How does an antibody grip a surface that mixes positive charge, negative charge and aromatic rings? This site on a DUF4397 domain-containing protein from Eubacteriales has all three across its strands and loops, so a side chain that attracts one neighbor may repel the next.

The target sequence: MLLPGNVFPITTARVRFYNAAVREPVQIYVNDRLVVSNLDFLNFTRFYNVAPGRYRITVYRSSNLRTPLVDTWMNFLQNNSYTVTLAGSGSNFWLESMAF

The starting antibody Fv: VH: QVQLVQSGAEVKKPGASVKVSCKGSGYTFTDHRIHWVRQAPGQRLEWIGEIHPRPGSTKYNQKFKGRVTLTVDISASTAYMELSSLRSEDTAVYYCAREGSGGIRSALEIWGQGTLVTVSS VL: DVVMTQSPLSLPVTPGEPASISCRSSQSLVDSNGYNALNWYLQKPGQSPQLLIYGASNRASGVPDRFSGSGSGTDFTLKISRVEAEDVGVYYCMQDLDYPPTFGQGTKVEIK

Computed backbone of the complex, before any changes:
Amino acid sequence: MLLPGNVFPITTARVRFYNAAVREPVQIYVNDRLVVSNLDFLNFTRFYNVAPGRYRITVYRSSNLRTPLVDTWMNFLQNNSYTVTLAGSGSNFWLESMAF
Amino acid sequence: QVQLVQSGAEVKKPGASVKVSCKGSGYTFTDHRIHWVRQAPGQRLEWIGEIHPRPGSTKYNQKFKGRVTLTVDISASTAYMELSSLRSEDTAVYYCAREGSGGIRSALEIWGQGTLVTVSS
Amino acid sequence: DVVMTQSPLSLPVTPGEPASISCRSSQSLVDSNGYNALNWYLQKPGQSPQLLIYGASNRASGVPDRFSGSGSGTDFTLKISRVEAEDVGVYYCMQDLDYPPTFGQGTKVEIK
């Protein structure tokens, strides 16, 4: 049980997702668990708090869950906030992270 | 206790199909990918494919593309591998295996007991 | 496909002595984050494979500390500091960087 006003901060990173490229909603899985069920074109999610470490990120078009657009690993360091941007066009998509 | 329990041994004739089941228990079925791997007598392990249960997405070894279909029944916590147009060289033990926890690249942490499929005239 | 080559293919050992198994890949197994996508499995006689080592050097849950993995890039080693009778079986390395994942030929460890 954590005490109120925890004196020793829990080590975290903060991650949000941005759909900059896919003109339909996408689903985003983090370590194979569904985290973002419907991210529309040009929309951001809220920030999620995560433990620092390696994460498998898989993105699907909501209309096609058979083949991922992106299936990659990303590393999130403690005390950073990240925007993970879905970028690309046509048949070539990727994720870019930007730390603040 | 996490486990994967597979269906029993099968004997098939060339040209037939086989469907092997793999029931997971002791964990959240939709949180882990299921892989299929086979081992012919005296040969190394050979990867067949994987399925990501919640979306149902699959990846296949190109060697088997067109003959293998991976599916899941989430409500039954069960994965299936169907292999069609069987040949004698498909005689092998077929394993299902679950990826490890914690976002570690596809290390196969939990294995089913294996299913012997024998293809003979 | 990435070719995985193990040596030796047969390794007779005396109980209590160390053992070492080499695995070499036809291309680097280091991903863009510096992770080595190399795993080790043991298949005991009549059993399914069991995971020993992932990411070249991390022991899987429940694996005794006499097992250790090392290496990076294309050259990897599994070591058993003191072989016990229960360690007999066939050891496989596996790469999971590129599709399809591929396995080595196996190294049969047996008591001499």

All structures and outcomes here are computed, with each effect judged from a predicted interface rather than measured. HC and LC mark the antibody's heavy and light chains, each numbered sequentially, and CDRs are its binding loops. Each design is built on the best design so far and compared with it.

HC S57->D is predicted to destabilize the complex greatly. In CDR-H2, the serine hydrogen-bonds to target Y60 and rests against target Y60 and R66. The aspartate design has no reliable binding geometry, so contacts cannot explain the loss.

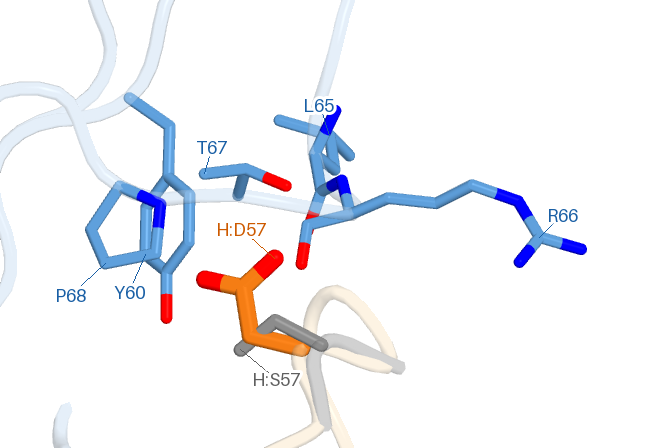
HC S57->D overlaid on the earlier pose near target Y60 and R66, with the old side chain gray, the new one orange and target residues blue. The close-ups each come from a single predicted structure, whose polar contacts are dashed; the text goes by what most predictions agree on, which may be fewer bonds.

With HC I104->V, predicted stability is about unchanged. This CDR-H3 isoleucine only grazes target W73, and the shorter valine makes no lasting contact, so there is probably little to lose. Isoleucine stays.

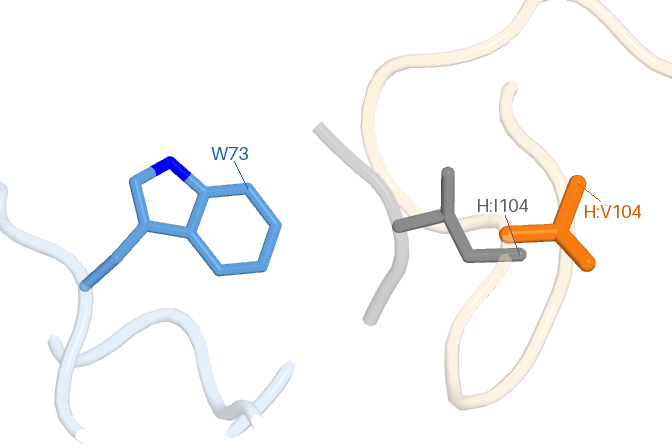
HC I104->V beside target W73.

LC P101->Y is predicted to stabilize the complex and is carried forward. Neither residue makes a steady target contact from this CDR-L3 position, but the backbone of HC G103 gains a hydrogen bond to target R54. The tyrosine may act indirectly, by adjusting how the loops sit together.

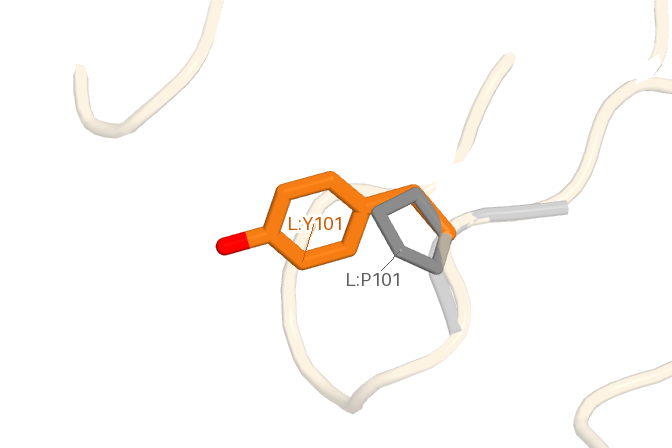
LC P101->Y, with no target residue close enough to draw.

Together, HC H52->S, S57->E and G102->N are predicted to destabilize the complex severely. HC H52, in CDR-H2, nestles among target Y29, D32 and Y60, hydrogen-bonding to Y60 and the D32 backbone. HC S57 also bonds to target Y60, while HC G102 merely brushes target N31 and W73. The new design cannot be placed with confidence. Disruption around target Y60 is plausible, but no single substitution can be blamed.

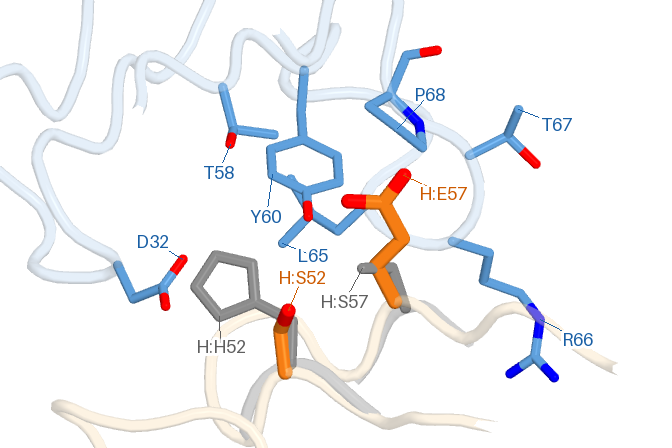
HC H52->S and S57->E overlaid on the earlier pose near target D32, Y60 and R66.

HC S57->D, now in the presence of LC Y101, is again predicted to destabilize the complex greatly. The serine's contacts with target Y60 and R66 give way to an uncertain pose, leaving the cause open.

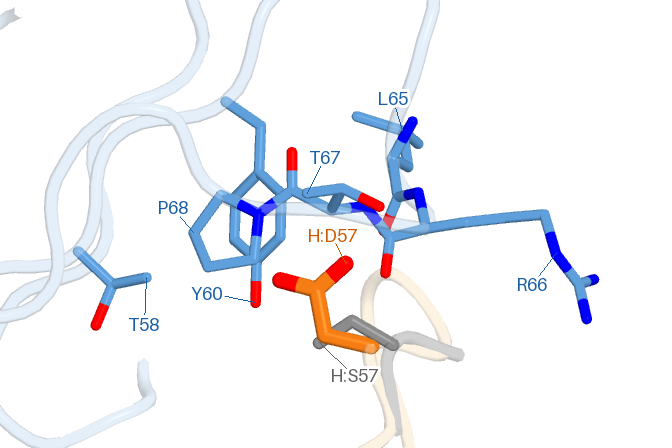
HC S57->D overlaid on the earlier pose near target T58, Y60 and R66.

In CDR-H3, HC R105->K is predicted to destabilize the complex. Both side chains lie against target W73, with their positive charge close to that of target R54. The visible difference is the loss of the HC G103 backbone bond to target R54, which may reflect a shift in the loop.

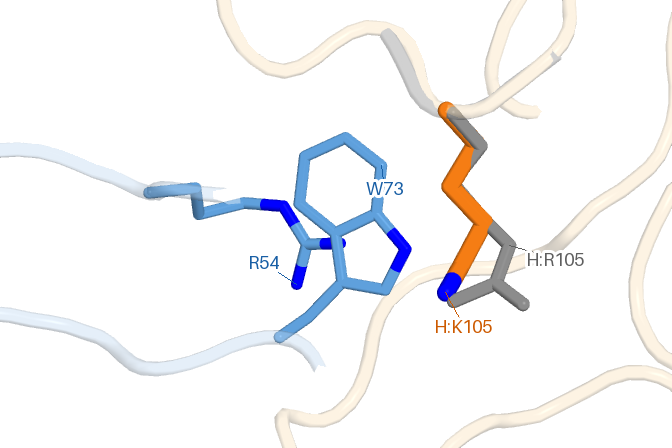
HC R105->K beside target R54 and W73.

At the same position, HC R105->A is predicted to destabilize the complex sharply. Alanine removes both the charge near target R54 and the long chain that leans on target W73. No dependable pose emerges, so relieving that repulsion appears insufficient in this sequence.

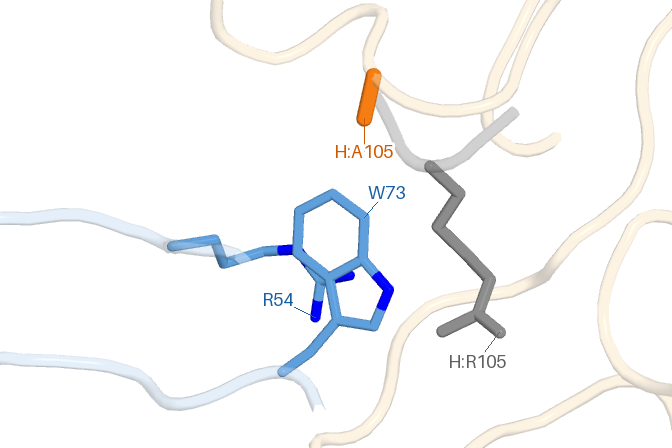
HC R105->A overlaid on the earlier pose near target R54 and W73.

The combination of HC R54->G, S57->Y and R105->G is predicted to destabilize the complex. HC G54 gives up contact with target Y29, and HC G105 only skims target W73 and its neighbors. HC Y57 lies against target Y60 and P68 but lacks the serine's hydrogen bond. Elsewhere, HC H52 loses its bond to target Y60, and target R56 trades a salt bridge with HC E50 for a hydrogen bond with HC S106. Losing both bonds to target Y60 may contribute, though the effects are entangled.

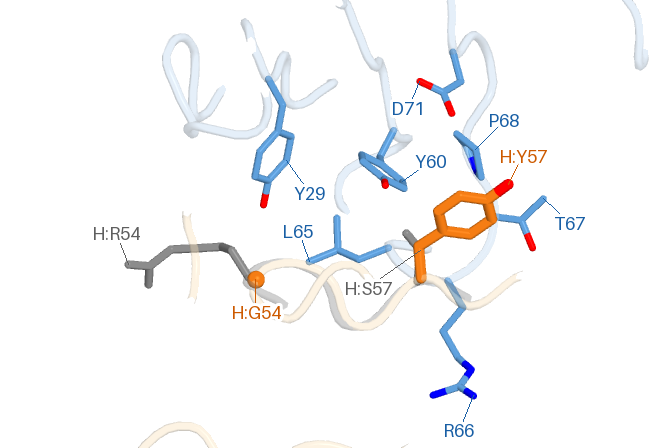
HC S57->Y and R54->G near target Y29, Y60 and P68.

LC V30->L leaves predicted stability much the same and is not kept. Neither side chain at this CDR-L1 position steadily touches the target.

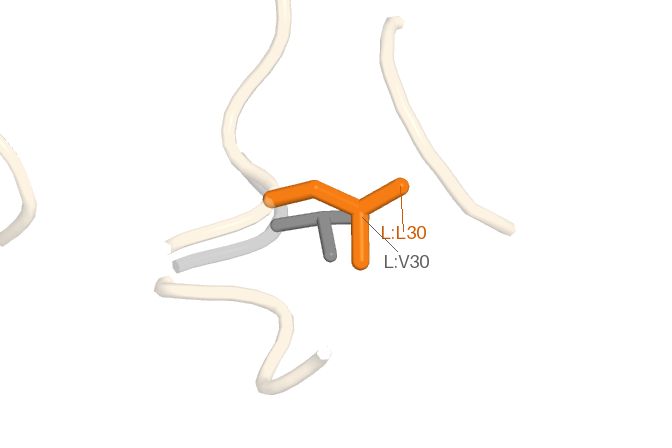
LC V30->L, with no target residue within drawing range.

A design with HC T30->H, H52->A and R54->P is predicted to destabilize the complex heavily. HC T30 has only glancing contact with target D32, but HC R54 rests on target Y29, and alanine cannot reproduce the histidine's hydrogen bonds. Proline also restricts the backbone. Without a trustworthy pose, these remain possible causes.

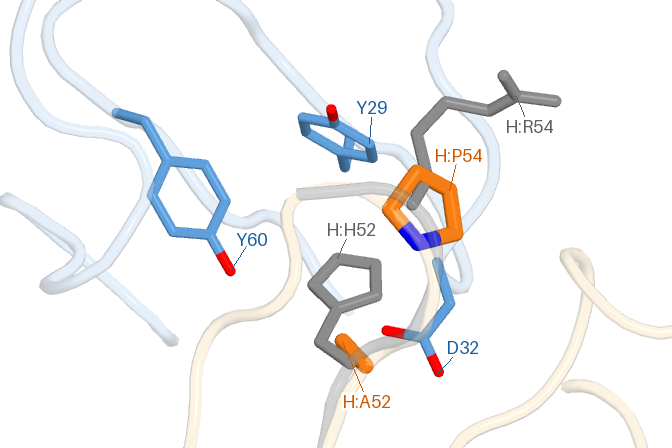
HC H52->A and R54->P overlaid on the earlier pose near target Y29, D32 and Y60.

HC R54->G, E99->T and R105->A are jointly predicted to stabilize the complex, and all three are carried forward. HC E99, in CDR-H3, forms a salt bridge with target R56 but sits near the negative target D32, and threonine gives up both the attraction and the repulsion. HC A105 still meets target W73 without bringing positive charge near target R54. HC G54 just brushes target Y29. Meanwhile, LC N33 gains contact with target N75, and HC H52 loses its packing against target Y60.

Fewer like-charge encounters may explain the gain. Since HC R105->A fares so poorly alone, its effect seems to depend on its partners, perhaps because removing an acid along with it preserves the loop's net charge.

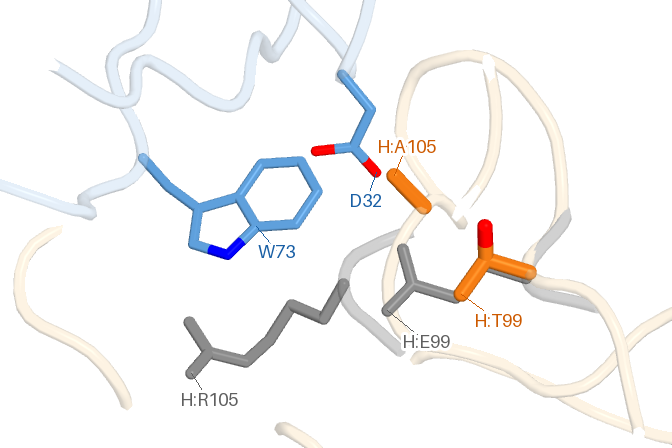
HC R105->A and E99->T near target D32 and W73, with the old binder overlaid on the new pose.

HC G103->D has little effect on predicted stability, and glycine stays. The aspartate makes no stable target contact and the backbone bond to target R54 disappears, suggesting that this bond is dispensable here.

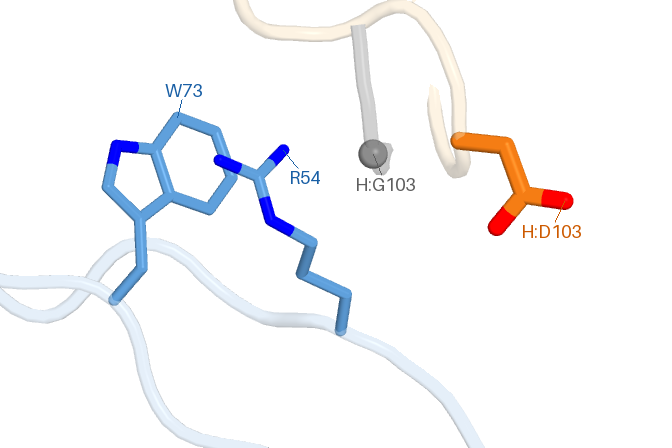
HC G103->D near target R54 and W73.

On the updated sequence, LC V30->L is again predicted to be neutral and is left out. Neither residue engages the target, and HC A105 loses its contact with target W73 at no evident cost.

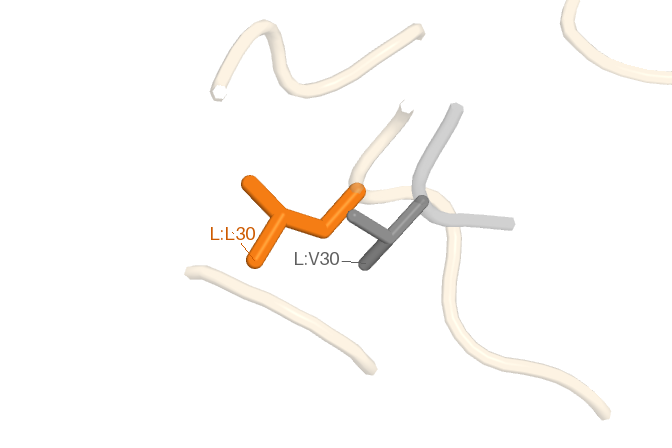
LC V30->L, with no target residue near enough to show.

Predicted stability also holds steady with LC Y35->F. Either ring in CDR-L1 lies against target R54, as aromatics often do with arginine, so the hydroxyl seems to add little. Tyrosine is retained.

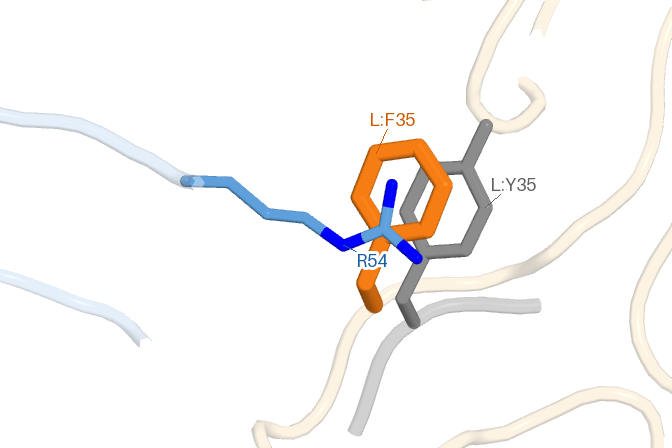
LC Y35->F beside target R54.

Combining HC T30->D, R33->Y and G103->F is predicted to destabilize the complex greatly. HC R33, in CDR-H1, forms salt bridges with target D32 and D71 and a hydrogen bond to target T58, despite lying against the positive target R56. Tyrosine cannot supply that charge. The other substitutions put an acid at a position grazing target D32 and a bulky ring where the backbone bonds to target R54. The arginine's loss is a likely contributor, but the new pose is too uncertain to tell.

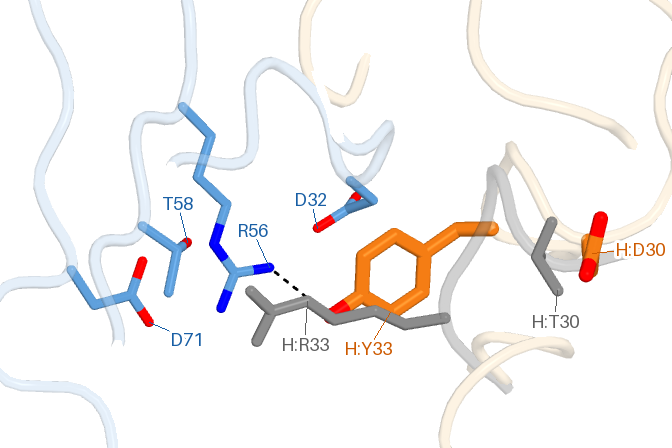
HC R33->Y and T30->D near target D32, R56, T58 and D71.

HC A105->P with LC N33->D and Y35->F is predicted to destabilize the complex. Proline keeps the contact with target W73, as phenylalanine does with target R54. LC D33 gains a salt bridge to target R54 but loses the asparagine's hydrogen bond to the target W73 backbone and its contact with target N75. Because LC Y35->F is neutral alone, suspicion falls on this trade or on proline's rigidity.

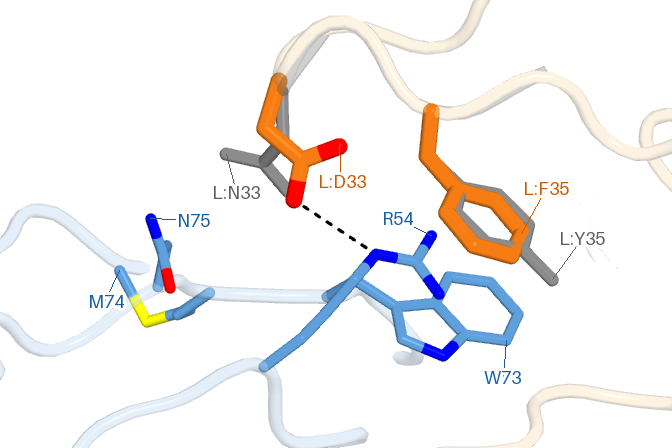
LC N33->D and Y35->F near target R54, W73 and N75.

The pair HC P53->V and S57->D is predicted to stabilize the complex, and both are kept. HC position 53 has no steady target contact before or after. HC D57 preserves the serine's hydrogen bond to target Y60 and its packing with target Y60 and R66. Replacing proline may let CDR-H2 accommodate an aspartate it previously could not. However, HC positions 54, 99 and 105 have also changed since those designs, so valine cannot take sole credit.

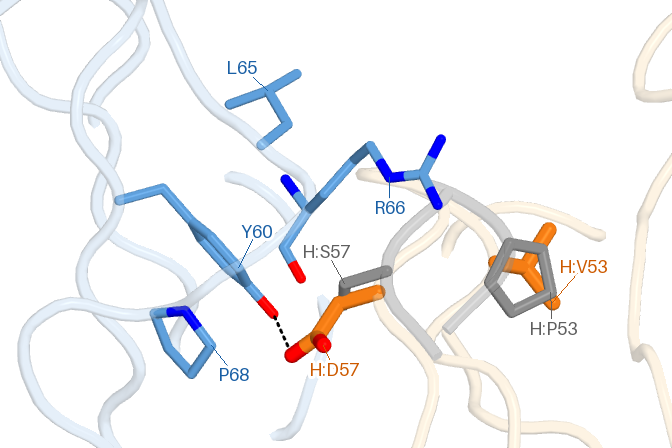
HC S57->D and P53->V near target Y60, L65 and R66.

This is the best design overall, combining HC P53->V, R54->G, S57->D, E99->T and R105->A with LC P101->Y. Its interface is modelled confidently, and the complex is predicted to be far more stable than at the start.

The final sequence: VH: QVQLVQSGAEVKKPGASVKVSCKGSGYTFTDHRIHWVRQAPGQRLEWIGEIHVGPGDTKYNQKFKGRVTLTVDISASTAYMELSSLRSEDTAVYYCARTGSGGIASALEIWGQGTLVTVSS VL: DVVMTQSPLSLPVTPGEPASISCRSSQSLVDSNGYNALNWYLQKPGQSPQLLIYGASNRASGVPDRFSGSGSGTDFTLKISRVEAEDVGVYYCMQDLDYPYTFGQGTKVEIK

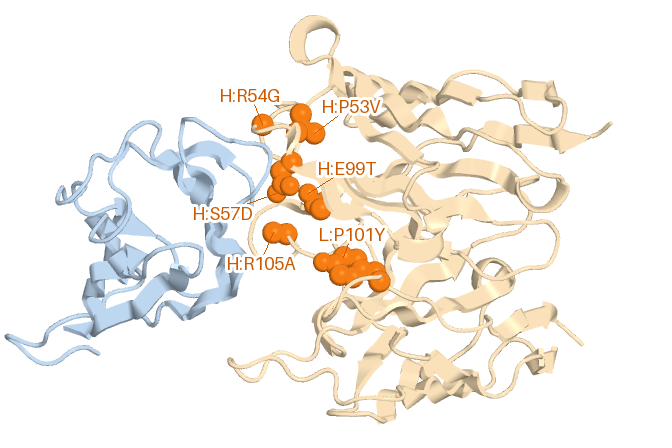
The whole final complex, with the target pale blue, the binder pale orange and side chains that differ from the start as orange spheres.

For this target, the predictions favor an arginine at HC 33 to meet target D32 and T58, and a histidine at HC 52 to bond with the target D32 backbone and Y60. HC P55 supplies a nonpolar surface for target Y29, Y60 and L65. HC 57 suits a small hydrogen-bonding partner for target Y60, either serine or, in a compatible sequence, aspartate. In CDR-H3, small neutral residues at HC 99 and 105 are favored when introduced together with HC G54, and in the final model HC A105 meets target N31 while HC S106 covers target W73.

On the light chain, the favored design meets target R54 with an acid at LC 31 and an aromatic ring at LC 35. LC N33 bonds to the target W73 backbone, and LC Y99 to target R56. The predictions argue against replacing HC R33, HC H52 or LC N33, although that evidence comes only from combined substitutions. They also warn against making HC S57->D or R105->A in isolation, since each is favored only in company with other changes.